# A minibinder against a secretion system sorting domain

A phenylalanine sits on the face of a β-sheet, with a cysteine and several basic residues on a neighbouring strand and a hydrophobic loop nearby. This site belongs to the secretion system C-terminal sorting domain-containing protein of Bacteroidetes bacterium ADurb.Bin141, and the sequence used may be a single domain of it. Every structure and binding outcome described here is computed, not measured.

Target: MTVYPNPSTGKLNILFAKPIARGTIEIQSILGEKILKQNIYNRSEMVITPENISDGIYFVKVFDGNETLCRKLIIKH

Starting binder, a 70-residue minibinder: SINYFELFDELGKLIKKHPELSRKAISKLADYAMYLMNGEDDGEEVELSPEEEKIVDEIMEKLKEIAKQQ

Predicted starting complex, target first:
């Protein structure tokens, strides 16, 4: 899984290594605040622009139906 | 797996216990957590005060213990 740009000013491009038939994506602050959670249906990539996201360090978690992949995300406006 | 849920939850709690930690220290801890989960070493070398280094080392050890438990 690739998340770019990183750092990001808000817009996130998320590229999966393989197409995901059914899964979930979550973004969570390093302090535990849940930013968003979305379902993944038959996709190889997603574009997400979280509303009102503050500068900081976040984790992007993708569940592909079998395992969870995780990436560090830096938001800096 | 259970490890990544416990790892993120514990990291957040430990950071909250230490509001004196700089952003550099917190970023180092985040990089260490990603290392434990993914095996990738993307961390930058950062200079920390002796006080921050002690706290960071303690937190990293706790995270390492959680990662070992699966």
């Amino acid at each position: 899984m690739t998340v770019y740009p990183n750092p990001s000013t808000g817009k996130l491009n998320i590229l999966f290594a393989k197409p995901i038939a059914r899964g979930t994506i979550e973004i969570q602050s390093i302090l535990g605040e849940k930013i968003l959670k979305q379902n993944i249906y038959n996709r190889s990539e997603m574009v997400i622009t979280p509303e009102n996201i503050s500068d900081g360090i976040y984790f992007v978690k993708v569940f592909d139906g079998n395992e969870t992949l995780c990436r560090k995300l830096i938001i800096k406006h | 797996s259970i490890n990544y849920f416990e790892l993120f939850d514990e990291l957040g709690k430990l950071i909250k216990k230490h509001p004196e930690l700089s952003r550099k220290a917190i970023s180092k801890l985040a990089d260490y957590a990603m290392y434990l989960m993914n095996g990738e070493d993307d961390g930058e070398e950062v200079e920390l005060s002796p006080e921050e280094e002690k706290i960071v080392d303690e937190i990293m050890e706790k995270l390492k213990e959680i990662a070992k438990q699966q």

In the starting model, binder helix 1 lays Phe8 against target Phe59, Lys61 and Cys70, while its Leu11, Ile15 and Lys16 meet the target's Ile30–Leu31 loop. Helix 2 follows the target strand bearing Cys70, Arg71 and Lys72. Each round mutates the running best, which is initially the starting binder, and mutated residues are always the binder's.

## Helix 2 and the target strands

In round 1, Arg23 to Phe makes a better predicted binder than the starting design. The arginine only grazes target Ile57, whereas the phenylalanine rests against both Ile57 and Ile74, and binder Ala30 gains contact with target Lys72. An aromatic ring probably suits this aliphatic patch better than a charged group does. The mutation is kept.

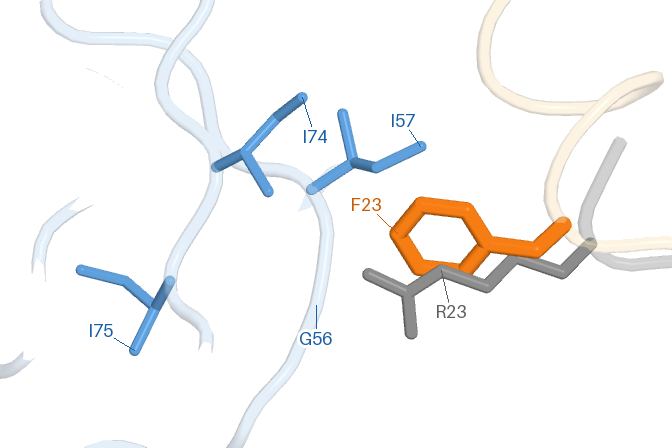
Arg23 to Phe beside target Ile57 and Ile74, with the old side chain in gray, the new one in orange and target residues in blue. Throughout, dashed lines are the polar contacts of just the one model drawn; some don't hold up in repeat predictions, and the text doesn't count them.

Computationally, the round 2 binder, carrying Asp31 to Glu, binds less favorably than the running best. Both acids lie against target Lys72 and form a salt bridge with it, and binder Met34 now touches that lysine too. The contacts do not explain the decline. Asp31 stays.

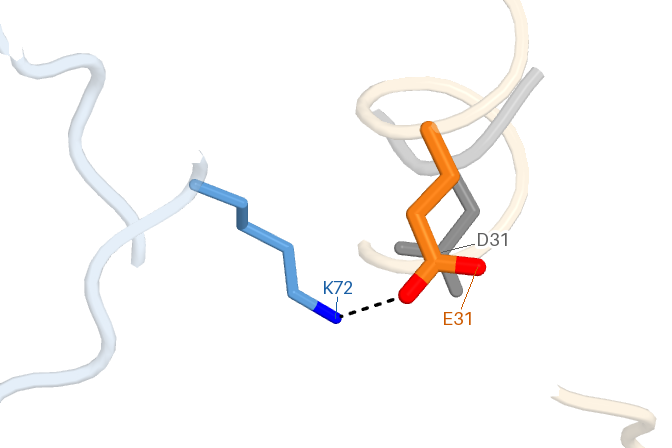
Asp31 to Glu beside target Lys72.

Round 3 changes Met34 to Gln, and the predicted hold on the target is far firmer. Glutamine gives up methionine's contact with target Phe59, keeps Cys70 and Arg71, and hydrogen-bonds to the backbone of Lys72. Binder Ala33, Met37 and Asn38 also gain contacts with target Phe59, Thr68 and Leu69, respectively. Removing methionine may let this stretch of helix sit better on the sheet. Gln34 is carried forward.

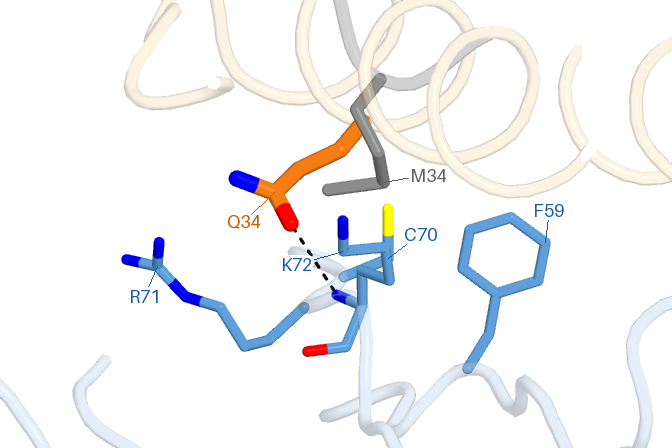
Met34 to Gln beside target Phe59, Cys70, Arg71 and Lys72.

## Positions across the three helices

When Phe5 to Glu and Ile26 to Leu enter together in round 4, predicted affinity rises. Phe5, in helix 1, has no steady target contact, while the glutamate forms a salt bridge with target Lys61 despite lying near the like-charged target Glu26. In helix 2, leucine merely brushes target Ile30 and Ile57, against which isoleucine packs. The salt bridge is a plausible source of the gain, but neither mutation is tested alone. Both are kept.

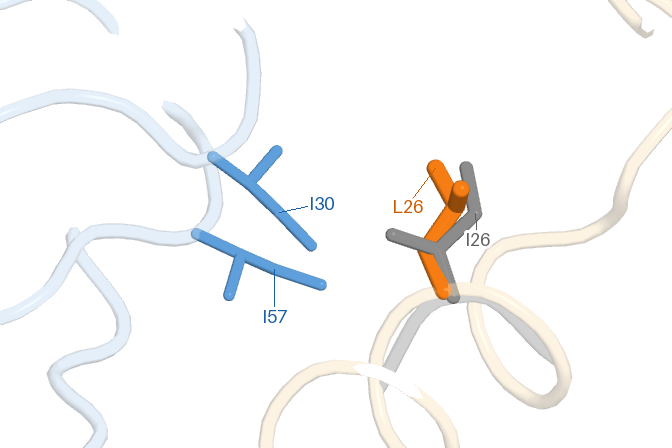
Ile26 to Leu beside target Ile30 and Ile57.

With Gln34 to Val in round 5, the target is expected to find an essentially unchanged partner. Valine loses the backbone hydrogen bond and the contact with target Arg71, and lies against Phe59, Cys70 and Lys72. Binder Asn38 also loses touch with target Leu69. The hydrogen bond thus appears dispensable, perhaps because compact hydrophobic packing can replace it. Gln34 remains.

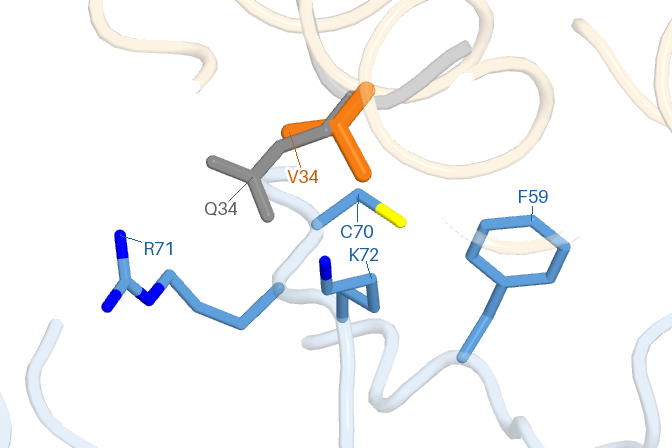
Gln34 to Val beside target Phe59, Cys70, Arg71 and Lys72.

Relative to the running best, Lys64 to Glu in round 6 gives an equivalent predicted binder. Neither residue at this helix 3 position makes steady contact with the target, which probably explains why reversing the charge matters so little. The mutation is not kept.

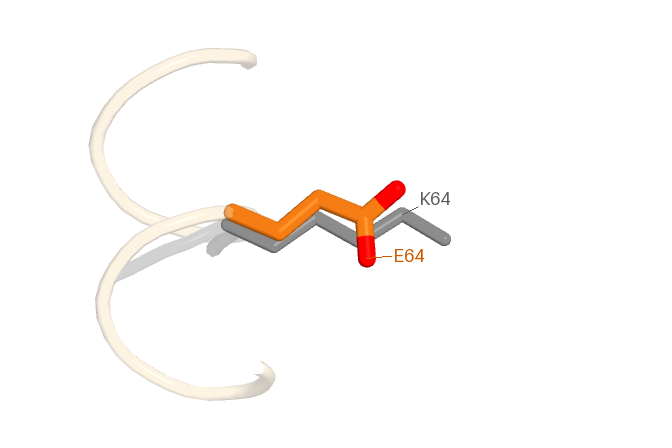
Lys64 to Glu, with no target residue close enough to be drawn.

## Around target Phe59 and Lys72

Round 7 combines Ala30 to Ser with Met37 to Asn, and computed binding compares unfavorably with the running best. Serine keeps alanine's contacts with target Phe59 and Lys72. Asparagine still meets target Cys70 but exchanges methionine's packing against Thr68 for a hydrogen bond to its backbone. Both mutations put polar groups into packed positions, where shedding water may be costly, and their effects cannot be separated. Neither is retained.

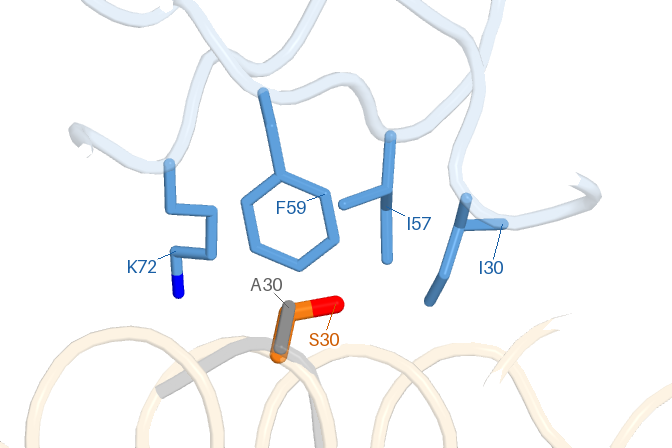
Ala30 to Ser beside target Ile30, Ile57, Phe59 and Lys72.

With Ile15 to Val and Asp31 to Glu in round 8, the modelled hold is neither firmer nor looser. Valine preserves the contacts with target Ile30 and Leu31, and binder Leu26 settles against target Ile30. Glu31 loses the salt bridge and hardly reaches target Lys72. The decline seen in round 2 does not recur, though both the background and the accompanying mutation differ. The running best stands.

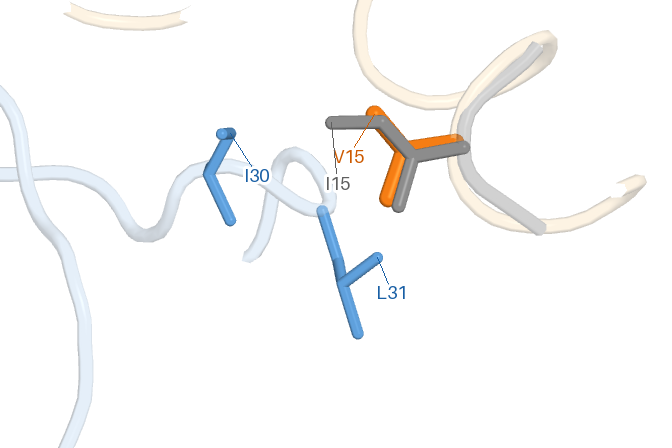
Ile15 to Val beside target Ile30 and Leu31.

When round 9 introduces Phe8 to Val and Ala30 to Met, predicted affinity falls sharply. The variant cannot be placed on the target with confidence, so its contacts are unknown. Both original residues touch target Phe59: shrinking Phe8 may leave a gap, and enlarging Ala30 may hold helix 2 off the sheet. Either could be responsible, and both mutations are dropped.

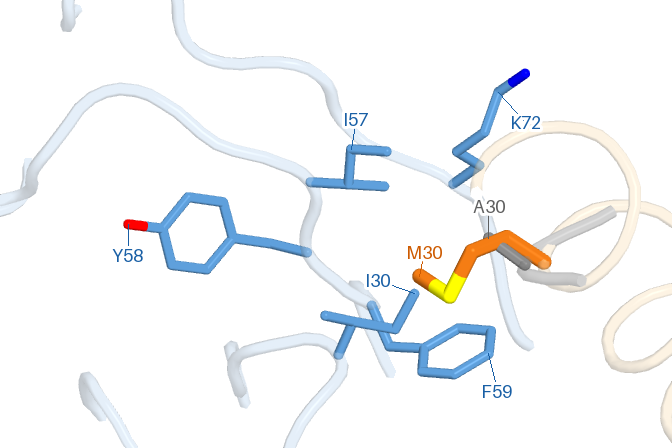
Ala30 to Met beside target Ile30, Ile57, Phe59 and Lys72.

Round 10 pairs Asp31 to Glu with Asn38 to Asp, and the target is predicted to find about as tight a partner as before. Asp38 keeps asparagine's contacts, including the hydrogen bond to the target Cys70 backbone, and adds a salt bridge with Arg71. Glu31 again slips away from target Lys72, which pairs with binder Asp42. These electrostatic gains and losses may cancel. Neither mutation is kept.

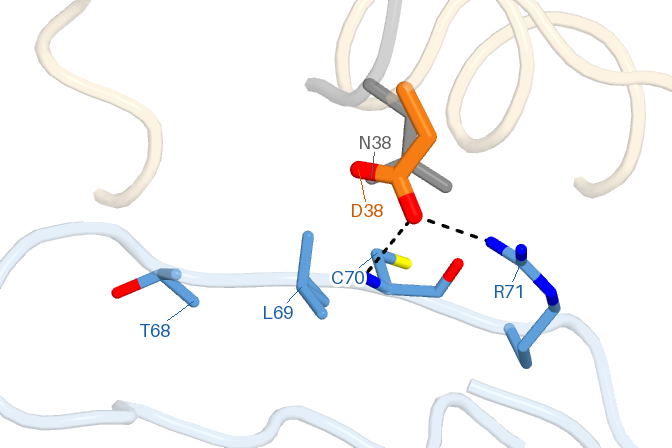
Asn38 to Asp beside target Leu69, Cys70 and Arg71.

## The Cys70 strand and the Ile30 loop

In round 11, Asn38 to Ser yields a predicted binder equivalent to the running best. Serine no longer packs against target Leu69 and Cys70 but retains the hydrogen bond to the Cys70 backbone. That bond may matter more here than side-chain bulk. Asn38 stays.

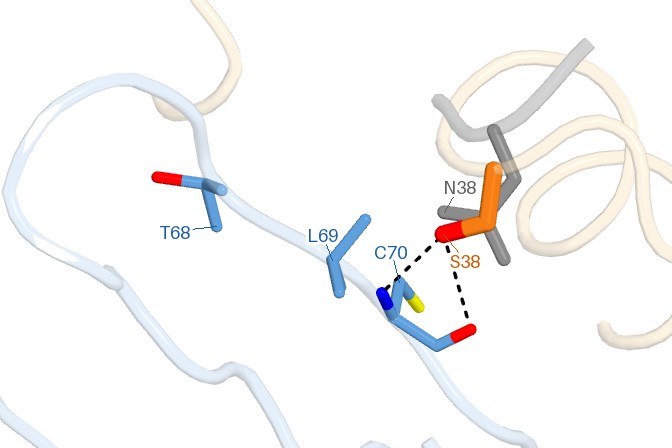
Asn38 to Ser beside target Thr68, Leu69 and Cys70.

The round 12 binder, carrying Leu26 to Lys and Ala30 to Ser, is computed to bind less favorably. Lysine, like leucine, only skims target Ile30 and Ile57, and serine still meets Phe59 and Lys72. The contacts leave the decline unexplained, although both mutations add polarity near hydrophobic residues. Ser30 recurs from round 7, which makes it a suspect without isolating it. Both are discarded.

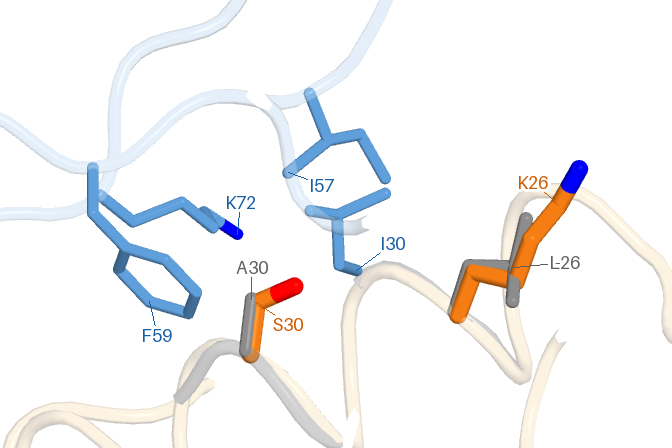
Ala30 to Ser and Leu26 to Lys beside target Ile30, Ile57, Phe59 and Lys72.

Round 13 changes Ile15 to Met, and the predicted hold is looser. Methionine still contacts target Ile30 and Leu31, and binder Tyr4 gains target Thr68, so no lost contact accounts for this. A long, flexible chain may fit the loop less well than β-branched isoleucine or valine. Ile15 is retained.

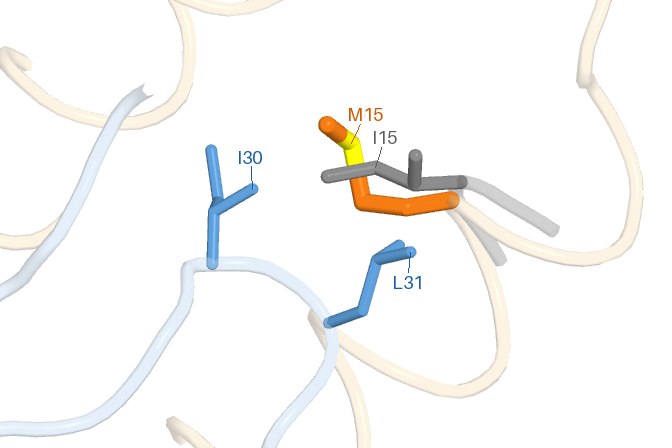
Ile15 to Met beside target Ile30 and Leu31.

When Ala30 to Lys is introduced in round 14, predicted affinity drops steeply, and no reliable binding arrangement emerges. Alanine fits against target Phe59 and Lys72, where a lysine would probably be crowded and close to a like charge. With round 9, this suggests little room at the position. Ala30 stays.

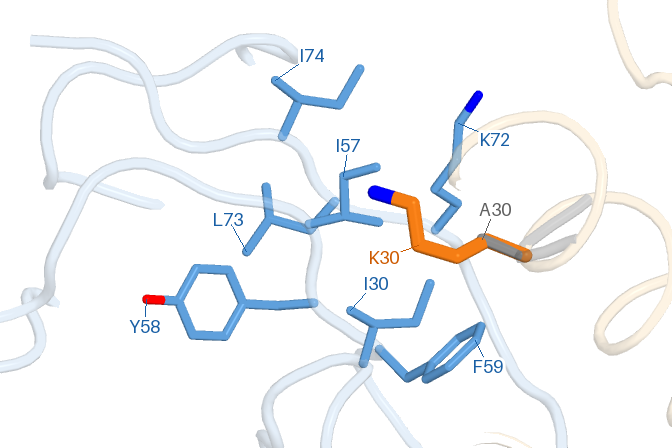
Ala30 to Lys, laid onto the earlier design's pose, beside target Ile57, Phe59, Lys72 and Ile74.

With Asp31 to Trp and Asn38 to Asp in round 15, the target is expected to find a looser partner. Tryptophan forfeits the salt bridge with target Lys72 and scarcely contacts it. Asp38 keeps the backbone hydrogen bond but loses its packing, and it pairs with target Arg71 while binder Asp42 ceases to. Round 10 differs only in having Glu31, so the bulky, uncharged tryptophan is the likely liability. Neither mutation is kept.

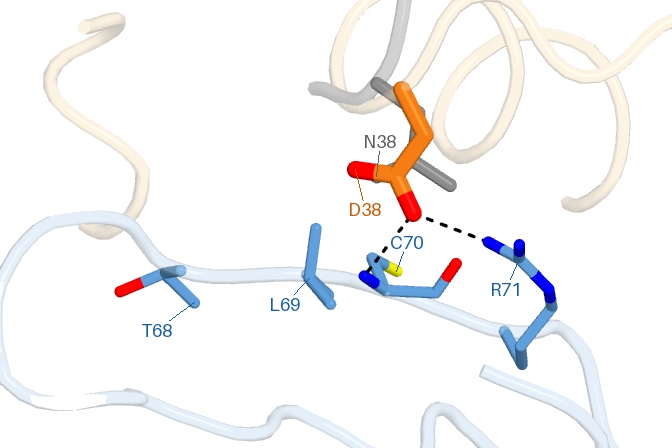
Asn38 to Asp beside target Leu69, Cys70 and Arg71.

Relative to the running best, Gln34 to Ile in round 16 makes an equivalent predicted binder. Isoleucine trades the backbone hydrogen bond for packing across target Phe59, Cys70, Arg71 and Lys72. Elsewhere, binder Ala33 loses target Phe59, Asn38 loses Leu69, and Asp42 loses its salt bridge with Arg71. As with valine, the exchanges appear to balance. Gln34 remains.

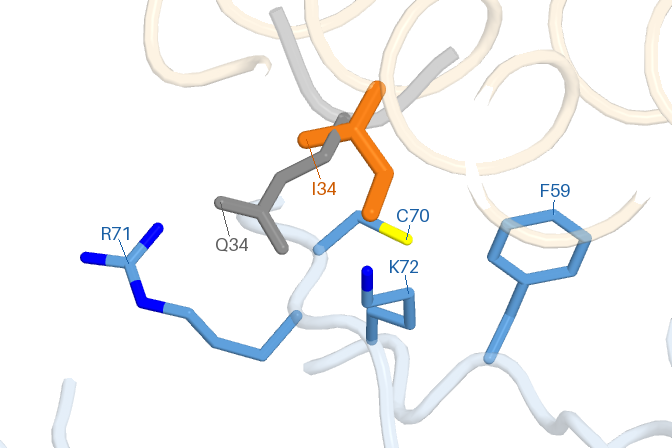
Gln34 to Ile beside target Phe59, Cys70, Arg71 and Lys72.

Computationally, the round 17 binder, carrying Met37 to Val, binds more favorably than the running best. Valine keeps target Thr68 and Cys70 and adds Leu69, while binder Tyr4 comes against Thr68. A short, branched side chain may nestle along this strand better than methionine, without the polarity of the asparagine in round 7. Val37 is carried forward.

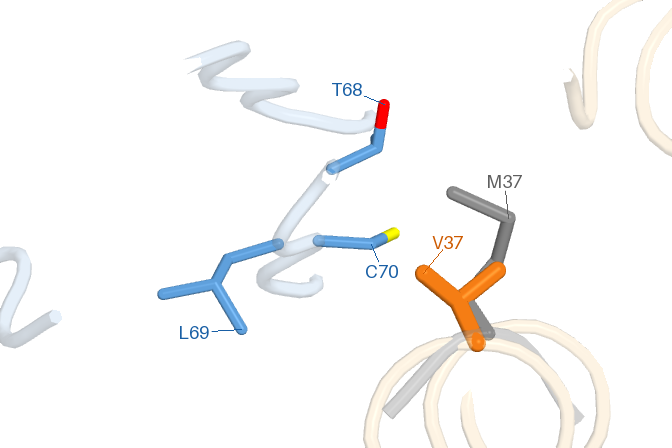
Met37 to Val beside target Thr68, Leu69 and Cys70.

Round 18 changes Ile15 to Trp, and the predicted hold is far looser. Tryptophan retains target Leu31 but loses Ile30. The indole is probably too large to fit against both, consistent with the preference for compact residues suggested by valine and methionine. The mutation is dropped.

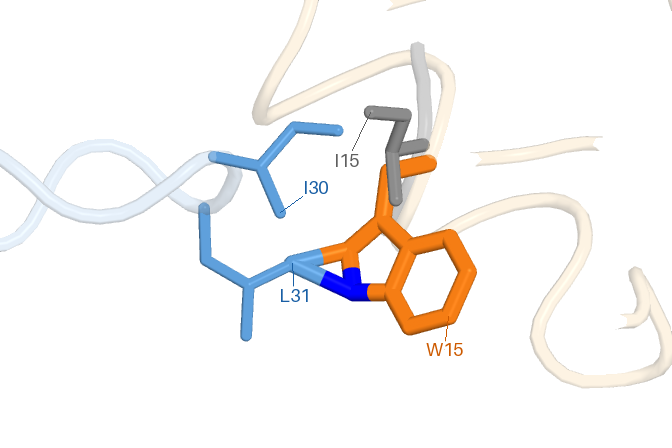
Ile15 to Trp beside target Ile30 and Leu31.

## The whole interface

The best design is that of round 17, carrying Phe5 to Glu, Arg23 to Phe, Ile26 to Leu, Met34 to Gln and Met37 to Val. It is predicted to bind far better than the starting design, with a confidently modelled interface.

Final binder: SINYEELFDELGKLIKKHPELSFKALSKLADYAQYLVNGEDDGEEVELSPEEEKIVDEIMEKLKEIAKQQ

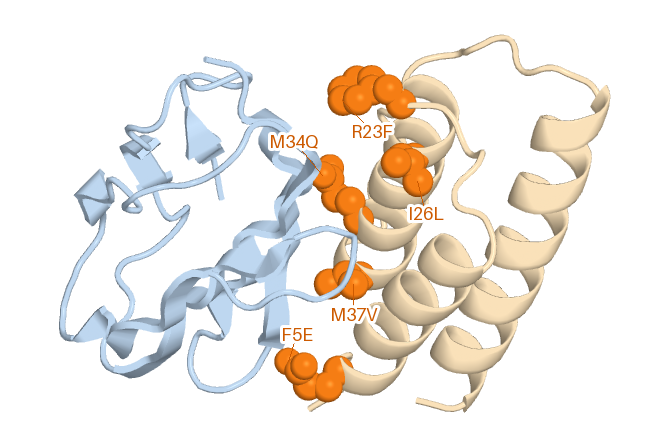
The final complex, with the target in pale blue, the binder in pale orange and side chains that differ from the start as orange spheres.

The predictions favor a hydrophobic centre of well-matched sizes. Binder Phe8 and the small Ala30 and Ala33 cover target Phe59, and Phe23 covers Ile57 and Ile74. Position 15 suits a compact, β-branched residue against the target's Ile30–Leu31 loop. Along the target's Cys70 strand, position 34 accepts Gln, Val or Ile, position 37 favors Val, and position 38 accepts a small polar residue that hydrogen-bonds to the backbone.

Around this centre, the model pairs binder acids with target bases: Glu5 with Lys34 and Lys61, Asp31 with Lys72, and Glu40 and Asp42 with Arg71. The predictions argue against long or charged residues at binder position 30, Met and especially Trp at 15, Trp at 31, and Met at 34 or 37. Serine at 30 and valine at 8 also warrant caution, although each is tested only alongside another mutation.